The starting design is an 85-residue minibinder that lays its first helix and an acidic loop against a bacterial CoA-binding domain-containing protein. All structures and binding outcomes here are computed, and none comes from an experiment.

Target sequence: MNVSDSEIKSLLQSYKSITVYGLSHDPSKPSHYVPVFIREKGWNVLGTYPKEHNVGSFPIFKNLNEIPKEDRKFIDVFRSSDKIPEVVDEIIALGGTEVLWLQLGISHPEAEKKAEDAGIKVVSNRCLIIEYNRFF

Starting design: QNEFENMSDENIEEQIRVVLRMIRNILRALLRRMERRRNGEEEEDDEYDEYDEYDYSDEQLIEVLRDLMRMLRRLRRVRRRRRRQ

Structure prediction before any mutation:
């Protein structure tokens, strides 16, 4: 999906809460330092991780359904591309998600189309830090 | 043509630092994979994070690395032009 610069800028101005799917405790990984960057910009950042682990001051949940809809309208995903279909199916089934952001190196055209057909705005293969610094 | 042209000088420097950090992390991941293969080691521990960037194939990591190198060149070009002004 090719999203224009103005659309990306608009998305980054429209939300101040984000759920990071796969938030890592390892500070050397983008799945950790990207969430840290976004929090430093004043966003409310929550995360999911499939098993219990401590990620400092981030609220971490095992499942997306534990996060209120108002806090998971914008979902930022750190999962390999082959796992994106199951992430999309989960998000559609729960409802309430407005933006699906797939980080750098992550894309799945068929799953992205499925999310778009369900009314979700999809950004793929982009790093939130890189895009944020382009516009702000 | 340069997606970084309209950024502030401060943001150009920050972006270069960010891109360099990502490049370093990918190179370290690839080196760790090479070392494990040379030693014949297999990951047996189901506690390893499947959300880890190691879930990416080597080819996917190399493609991301190539994209980051392109971004770095574009960022440095913008910085060089501004320093000449």
């Amino acid at each position: 999906m090719n999203v224009s610069d103005s659309e990306i800028k608009s998305l980054l101005q429209s939300y101040k809460s984000i759920t990071v799917y796969g938030l890592s405790h390892d500070p050397s990984k983008p799945s950790h330092y990207v969430p840290v960057f976004i929090r430093e910009k004043g966003w409310n950042v929550l995360g999911t991780y499939p098993k219990e682990h401590n990620v400092g001051s981030f609220p971490i949940f095992k499942n997306l359904n534990e996060i209120p809809k108002e806090d998971r309208k914008f979902i930022d995903v750190f999962r390999s591309s082959d796992k994106i279909p199951e992430v999309v199916d989960e998000i559609i089934a729960l409802g309430g998600t407005e933006v699906l952001w797939l980080q750098l190196g992550i894309s799945h055209p068929e799953a992205e189309k499925k999310a778009e057909d369900a009314g979700i705005k999809v950004v793929s293969n982009r790093c939130l830090i890189i895009e944020y610094n382009r516009f702000f | 043509q340069n997606e970084f042209e309209n950024m502030s000088d401060e943001n150009i420097e920050e972006q270069i630092r960010v891109v360099l950090r990502m490049i370093r992390n990918i190179l370290r991941a690839l080196l760790r994979r090479m070392e494990r293969r040379r030693n014949g080691e297999e990951e047996e521990d189901d506690e390893y994070d499947e959300y880890d960037e190691y879930d990416y194939s080597d080819e996917q990591l190399i493609e991301v690395l190539r994209d980051l190198m392109r971004m770095l060149r574009r960022l440095r070009r913008v910085r060089r032009r501004r320093r000449r002004q």

Binder Glu3, Phe4 and Met7 gather around target Arg134. In the first helix, Asn11 and Gln15 hydrogen-bond to target Asn133, while Val18, Arg21 and Met22 cover target Tyr33, Cys127, Ile129 and Ile130. In the loop, Tyr51 sits among target Tyr21, Gly22, Tyr49, Pro50 and Arg79, and Asp52 forms a salt bridge with target Lys29. The third helix rests Val64 and Leu68 on target Leu104. Each trial edits the working design, meaning the best binder so far.

## Trial 1

Lysine in place of Gln15 is expected to weaken the complex greatly. The glutamine hydrogen-bonds to target Asn133 and the backbone of target Ile130, whereas lysine finds no stable partner. The binder shifts, gaining salt bridges elsewhere but pulling Glu3 and Met7 off target Arg134. The site seems to suit a neutral amide, which can both donate and accept hydrogen bonds. Gln15 stays.

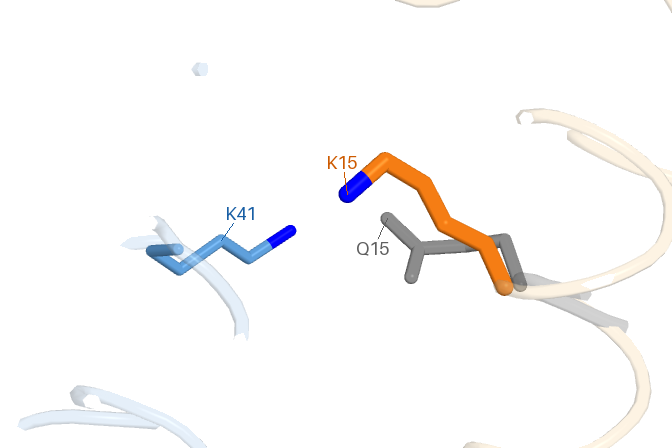
Lysine (orange) in place of Gln15 (gray), with target Lys41 (blue) and the old binder overlaid on the new pose. The close-ups each come from a single predicted structure, whose polar contacts are dashed; the description keeps to bonds found in a majority of the models.

## Trial 2

With asparagine in place of Asp46, the binder is predicted to perform like the working design. Neither side chain engages the target from this second-helix position, so the charge appears dispensable. The edit is not kept.

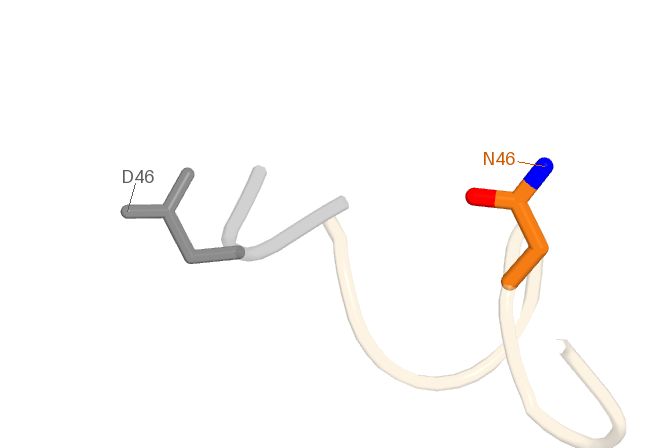
Asparagine in place of Asp46, with no target residue near enough to draw.

## Trial 3

The variant with threonine in place of Phe4, leucine in place of Val19 and lysine in place of Arg21 is predicted to bind far less strongly. Position 4 trades packing against target Arg134 for a glancing contact with target Phe136. Position 19 loses its light touch on target Ile130, position 21 leaves target Tyr33, and the binder moves. Lost packing is a plausible cause, though no single edit can be blamed. All three are dropped.

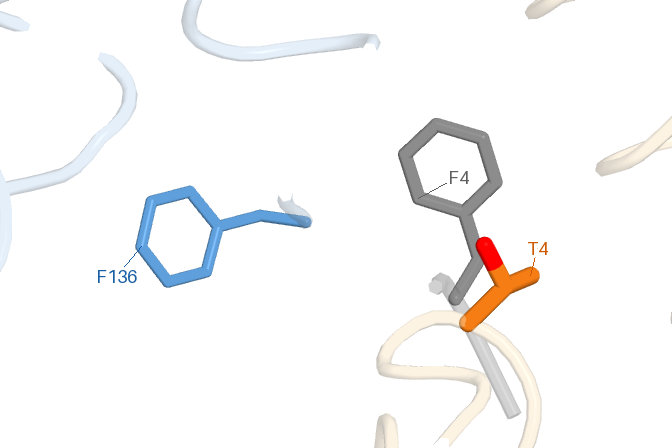
Threonine in place of Phe4, with target Phe136.

## Trial 4

Valine in place of Met22, tyrosine in place of Asp46 and glutamate in place of Asp52 are expected to weaken the complex severely. Beforehand, Met22 lies against target Tyr33, Cys127 and Ile130, Asp52 pairs with target Lys29, and Asp46 has no lasting partner. The variant cannot be placed reliably, so its contacts are unknown. Valine may be too short to span the hydrophobic patch, but its effect is not isolated. The set is discarded.

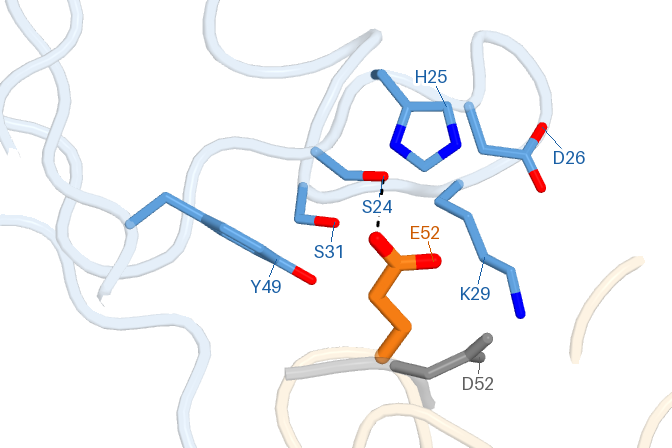
Glutamate in place of Asp52, with target residues including Lys29, Ser31 and Tyr49.

## Trial 5

With glutamine in place of Met7, isoleucine in place of Val19 and phenylalanine in place of Arg21, the modelled binder roughly matches the working design. Position 7 keeps target Arg134 but loses target Asn133, Ile19 settles against target Ile130, and Phe21 preserves the contact with target Tyr33. Small gains and losses may cancel. None of the edits is retained.

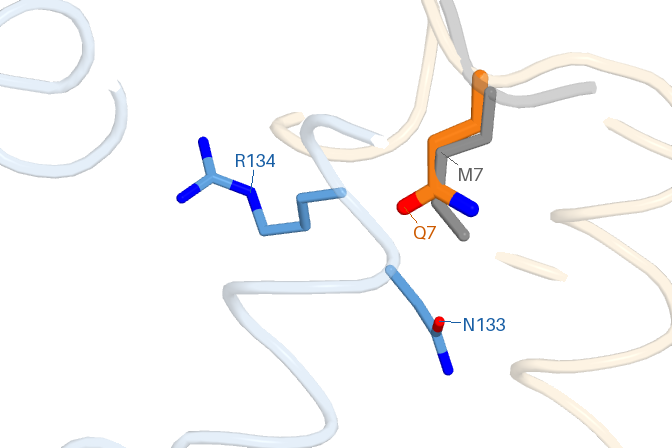
Glutamine in place of Met7, with target Asn133 and Arg134.

## Trial 6

The variant with proline in place of Val18, leucine in place of Arg21 and tryptophan in place of Tyr51 is computed to bind less strongly. The contacts do not explain this, since the new residues still meet target Ile129, target Tyr33 and the pocket around target Tyr49, respectively. Proline lacks a backbone amide hydrogen and could strain the first helix, but it is not tested alone. The working design stands.

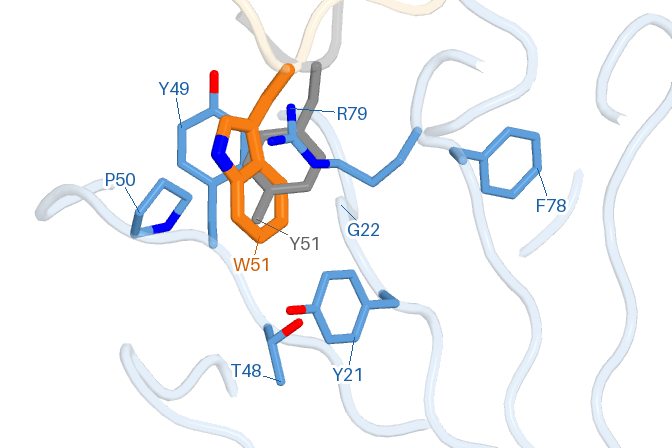
Tryptophan in place of Tyr51, with target residues including Tyr21, Tyr49, Pro50 and Arg79.

## Trial 7

Valine in place of Tyr56 is expected to leave the complex about as stable. This loop position gives up a hydrogen bond to the backbone of target Leu104 and packing against target Gly105, and now only grazes target Ser80. New hydrogen bonds from binder Arg21 and Glu53 to the target backbone may compensate. Tyr56 stays.

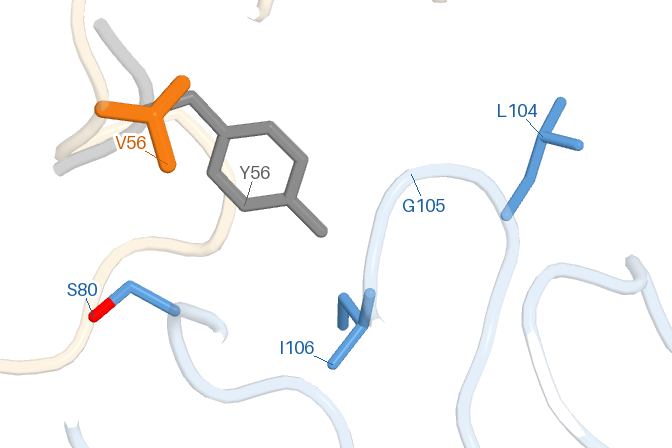
Valine in place of Tyr56, with target Ser80, Leu104, Gly105 and Ile106.

## Trial 8

With threonine in place of Asp67, predicted performance is level with the working design. The third helix loses a marginal contact with target Asn125, while its Met71 reaches target Ile130. Neither change seems to matter much, and the edit is set aside.

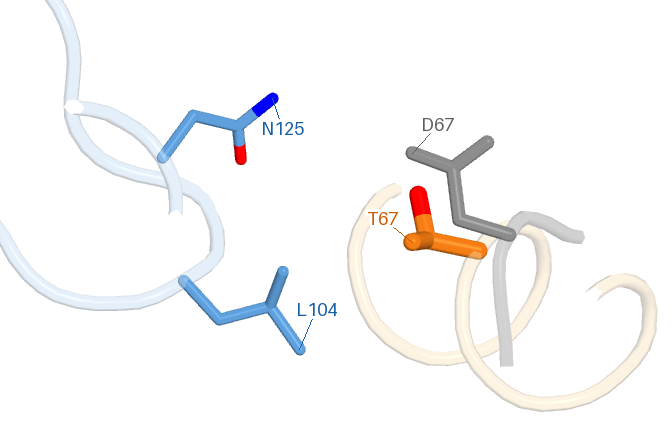
Threonine in place of Asp67, with target Leu104 and Asn125.

## Trial 9

The variant with glutamine in place of Glu47 is predicted to bind about as strongly. This second-helix position has no persistent target contact in either form, which may be why removing its charge does little. Glu47 stays.

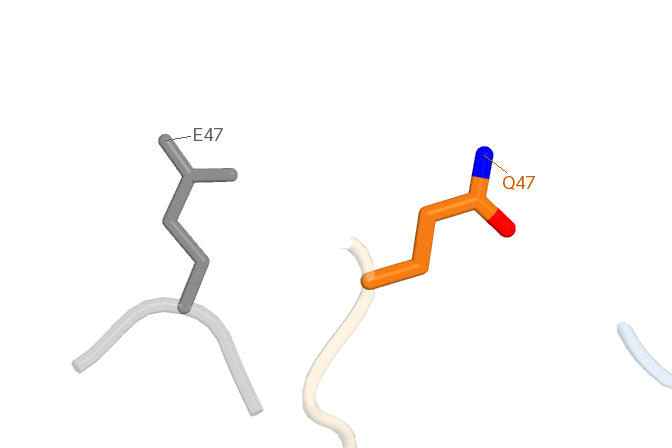
Glutamine in place of Glu47, with no target residue within drawing range.

## Trial 10

Threonine in place of Tyr56 is expected to leave the strength of the complex essentially unchanged. Like valine, it loses target Leu104 and Gly105 and merely brushes target Ser80. No compensating contacts appear this time, suggesting that the ring contributes little. The edit is not kept.

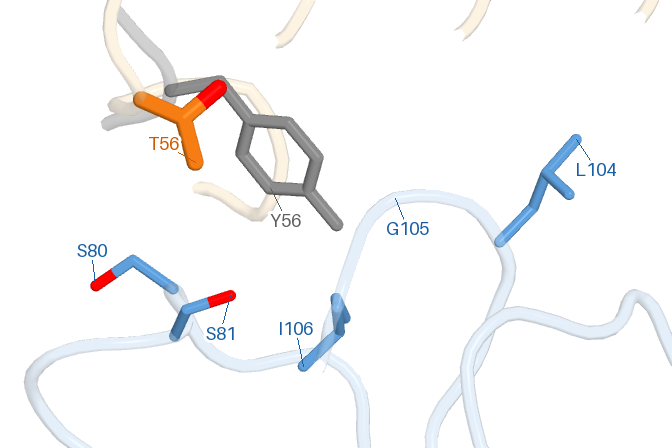
Threonine in place of Tyr56, with target residues including Ser80, Leu104 and Gly105.

## Trial 11

With glutamine in place of Asp46, the modelled binder performs like the working design. Position 46 again holds nothing on the target. Elsewhere, binder Arg21 and Glu53 gain hydrogen bonds to the target backbone and Met22 loses target Ile130, with no evident net effect. Asp46 stays.

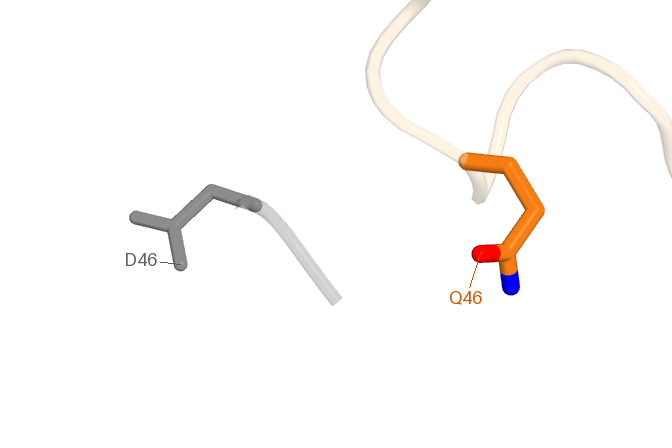
Glutamine in place of Asp46, with no target residue close enough to show.

## Trial 12

The variant with asparagine in place of Gln15 is predicted to bind more strongly. Asparagine keeps the hydrogen bonds to target Asn133 and the target Ile130 backbone, and now fits snugly against both residues. Being one methylene shorter, it may let the helix seat more closely.

Binder Glu14 gains a hydrogen bond to target Asn133, Arg21 gains one to the backbone of target Pro27, and Phe4 reaches target Ile130. These gains apparently outweigh Met22 leaving target Ile130 and Asp52 losing its salt bridge. This variant becomes the working design.

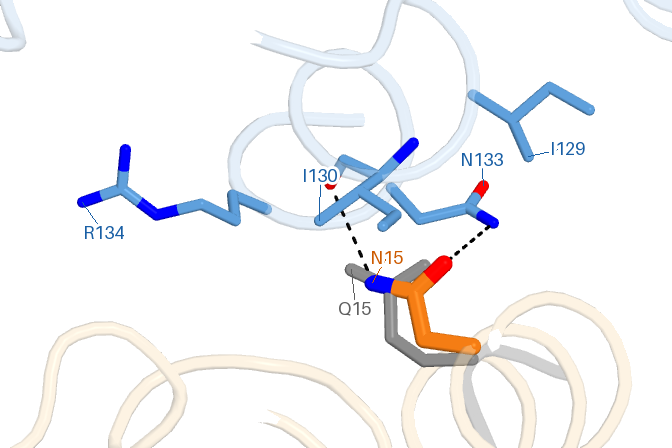
Asparagine in place of Gln15, with target Ile129, Ile130, Asn133 and Arg134.

## Trial 13

Threonine in place of Glu47, aspartate in place of Tyr48 and valine in place of Tyr54 are expected to make little difference to the complex. Glu47 touches target Lys51 in the working design, and threonine does not. Position 48 remains unengaged, and valine takes over the tyrosine's contact with target Phe78, which apparently needs no ring. The edits are dropped.

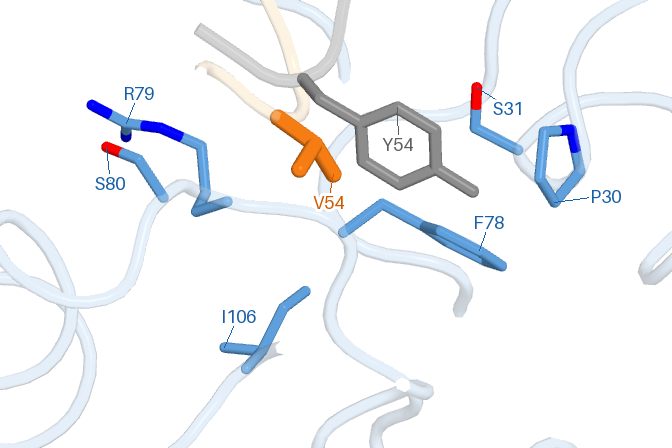
Valine in place of Tyr54, with target residues including Phe78, Arg79 and Ile106.

## Trial 14

With serine in place of Arg28, aspartate in place of Glu47 and phenylalanine in place of Tyr48, the binder is predicted to be on a par with the working design. Positions 28 and 48 have no stable target partner before or after. The contact with target Lys51 again disappears at no apparent cost. Nothing is carried forward.

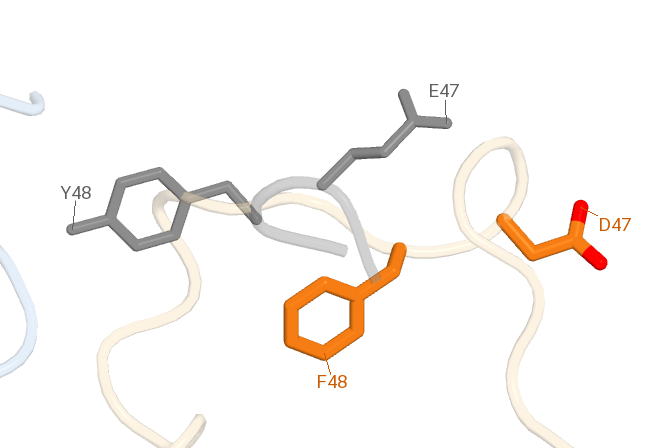
Phenylalanine in place of Tyr48 and aspartate in place of Glu47, with no target residue near enough to draw.

## Trial 15

The variant with glutamate in place of Arg32, leucine in place of Glu35 and serine in place of Glu47 is computed to bind about as strongly. Replacing Arg32 in the first helix removes a positive charge near target Lys29, but the glutamate forms no lasting salt bridge, which may limit any benefit. Position 35 stays unengaged, position 47 loses target Lys51, and binder Glu53 gains contacts with target Ser31 and Phe78. The working design stands.

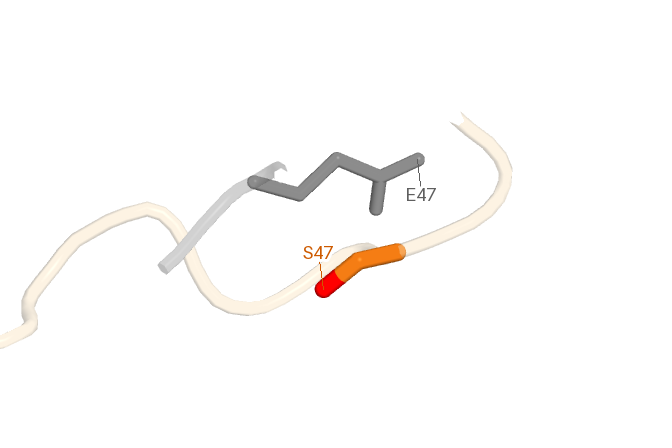
Serine in place of Glu47, with no target residue within drawing range.

## Trial 16

Tyrosine in place of Asn25, tryptophan in place of Tyr51 and glutamine in place of Arg77 are expected to strengthen the complex. In the first helix, position 25 exchanges a hydrogen bond to the backbone of target Ser28 for packing against target Ser28 and Lys29. Tyr51 has no settled contact in the working design, whereas tryptophan occupies the pocket of target Tyr21, Gly22, Tyr49, Pro50 and Arg79. Position 77, in the third helix, engages the target in neither form.

Binder Asp49 and Asp52 gain salt bridges to target Lys29, and the Glu50 backbone hydrogen-bonds to target Arg79, although Val64 leaves target Leu104. The larger ring may anchor the loop, but tryptophan also appears in the losing set of trial 6 and cannot be credited alone. All three edits are kept.

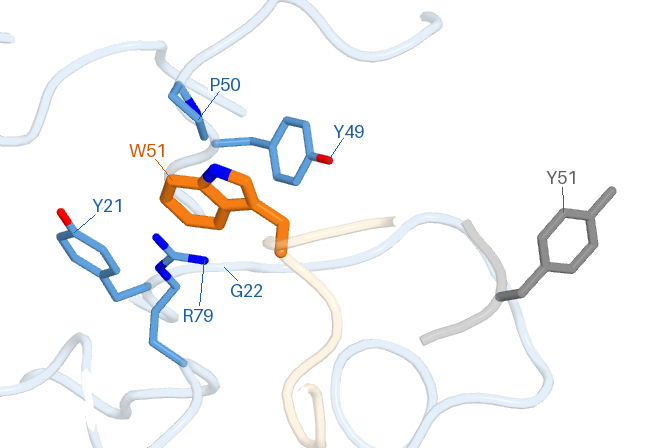
Tryptophan in place of Tyr51, with target Tyr21, Gly22, Tyr49, Pro50 and Arg79.

## Final design

The best design overall carries Asn15, Tyr25, Trp51 and Gln77. It is predicted to be far better than the start, and its interface is modelled with confidence.

Final sequence: QNEFENMSDENIEENIRVVLRMIRYILRALLRRMERRRNGEEEEDDEYDEWDEYDYSDEQLIEVLRDLMRMLRRLRQVRRRRRRQ

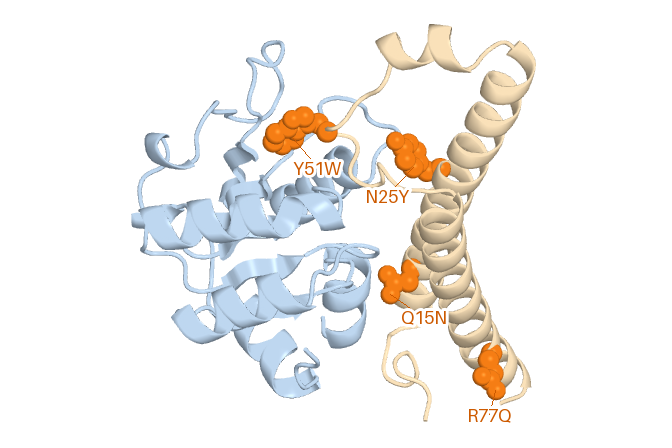
The whole final complex, with the target pale blue, the binder pale orange and side chains that differ from the start as orange spheres.

## What the target wants

The predictions most clearly favor a neutral amide at binder position 15, preferably asparagine, hydrogen-bonded to target Ile130 and Asn133. Around it, the best design keeps nonpolar side chains: Phe4 and Met7 on target Arg134, Val18 on target Ile129, and Met22 on target Pro30 and Cys127. Tyr25 beside target Lys29 and Trp51 in the pocket around target Tyr49 are favored as part of a set, with acidic residues at binder positions 49 and 52 meeting that lysine.

The edits tried at binder positions 47, 48, 54, 56 and 67, and amides at 46, change little. The predictions argue against lysine at position 15. Less certainly, because these edits come in groups, they also disfavor proline in the first helix and smaller side chains at positions 4 and 22.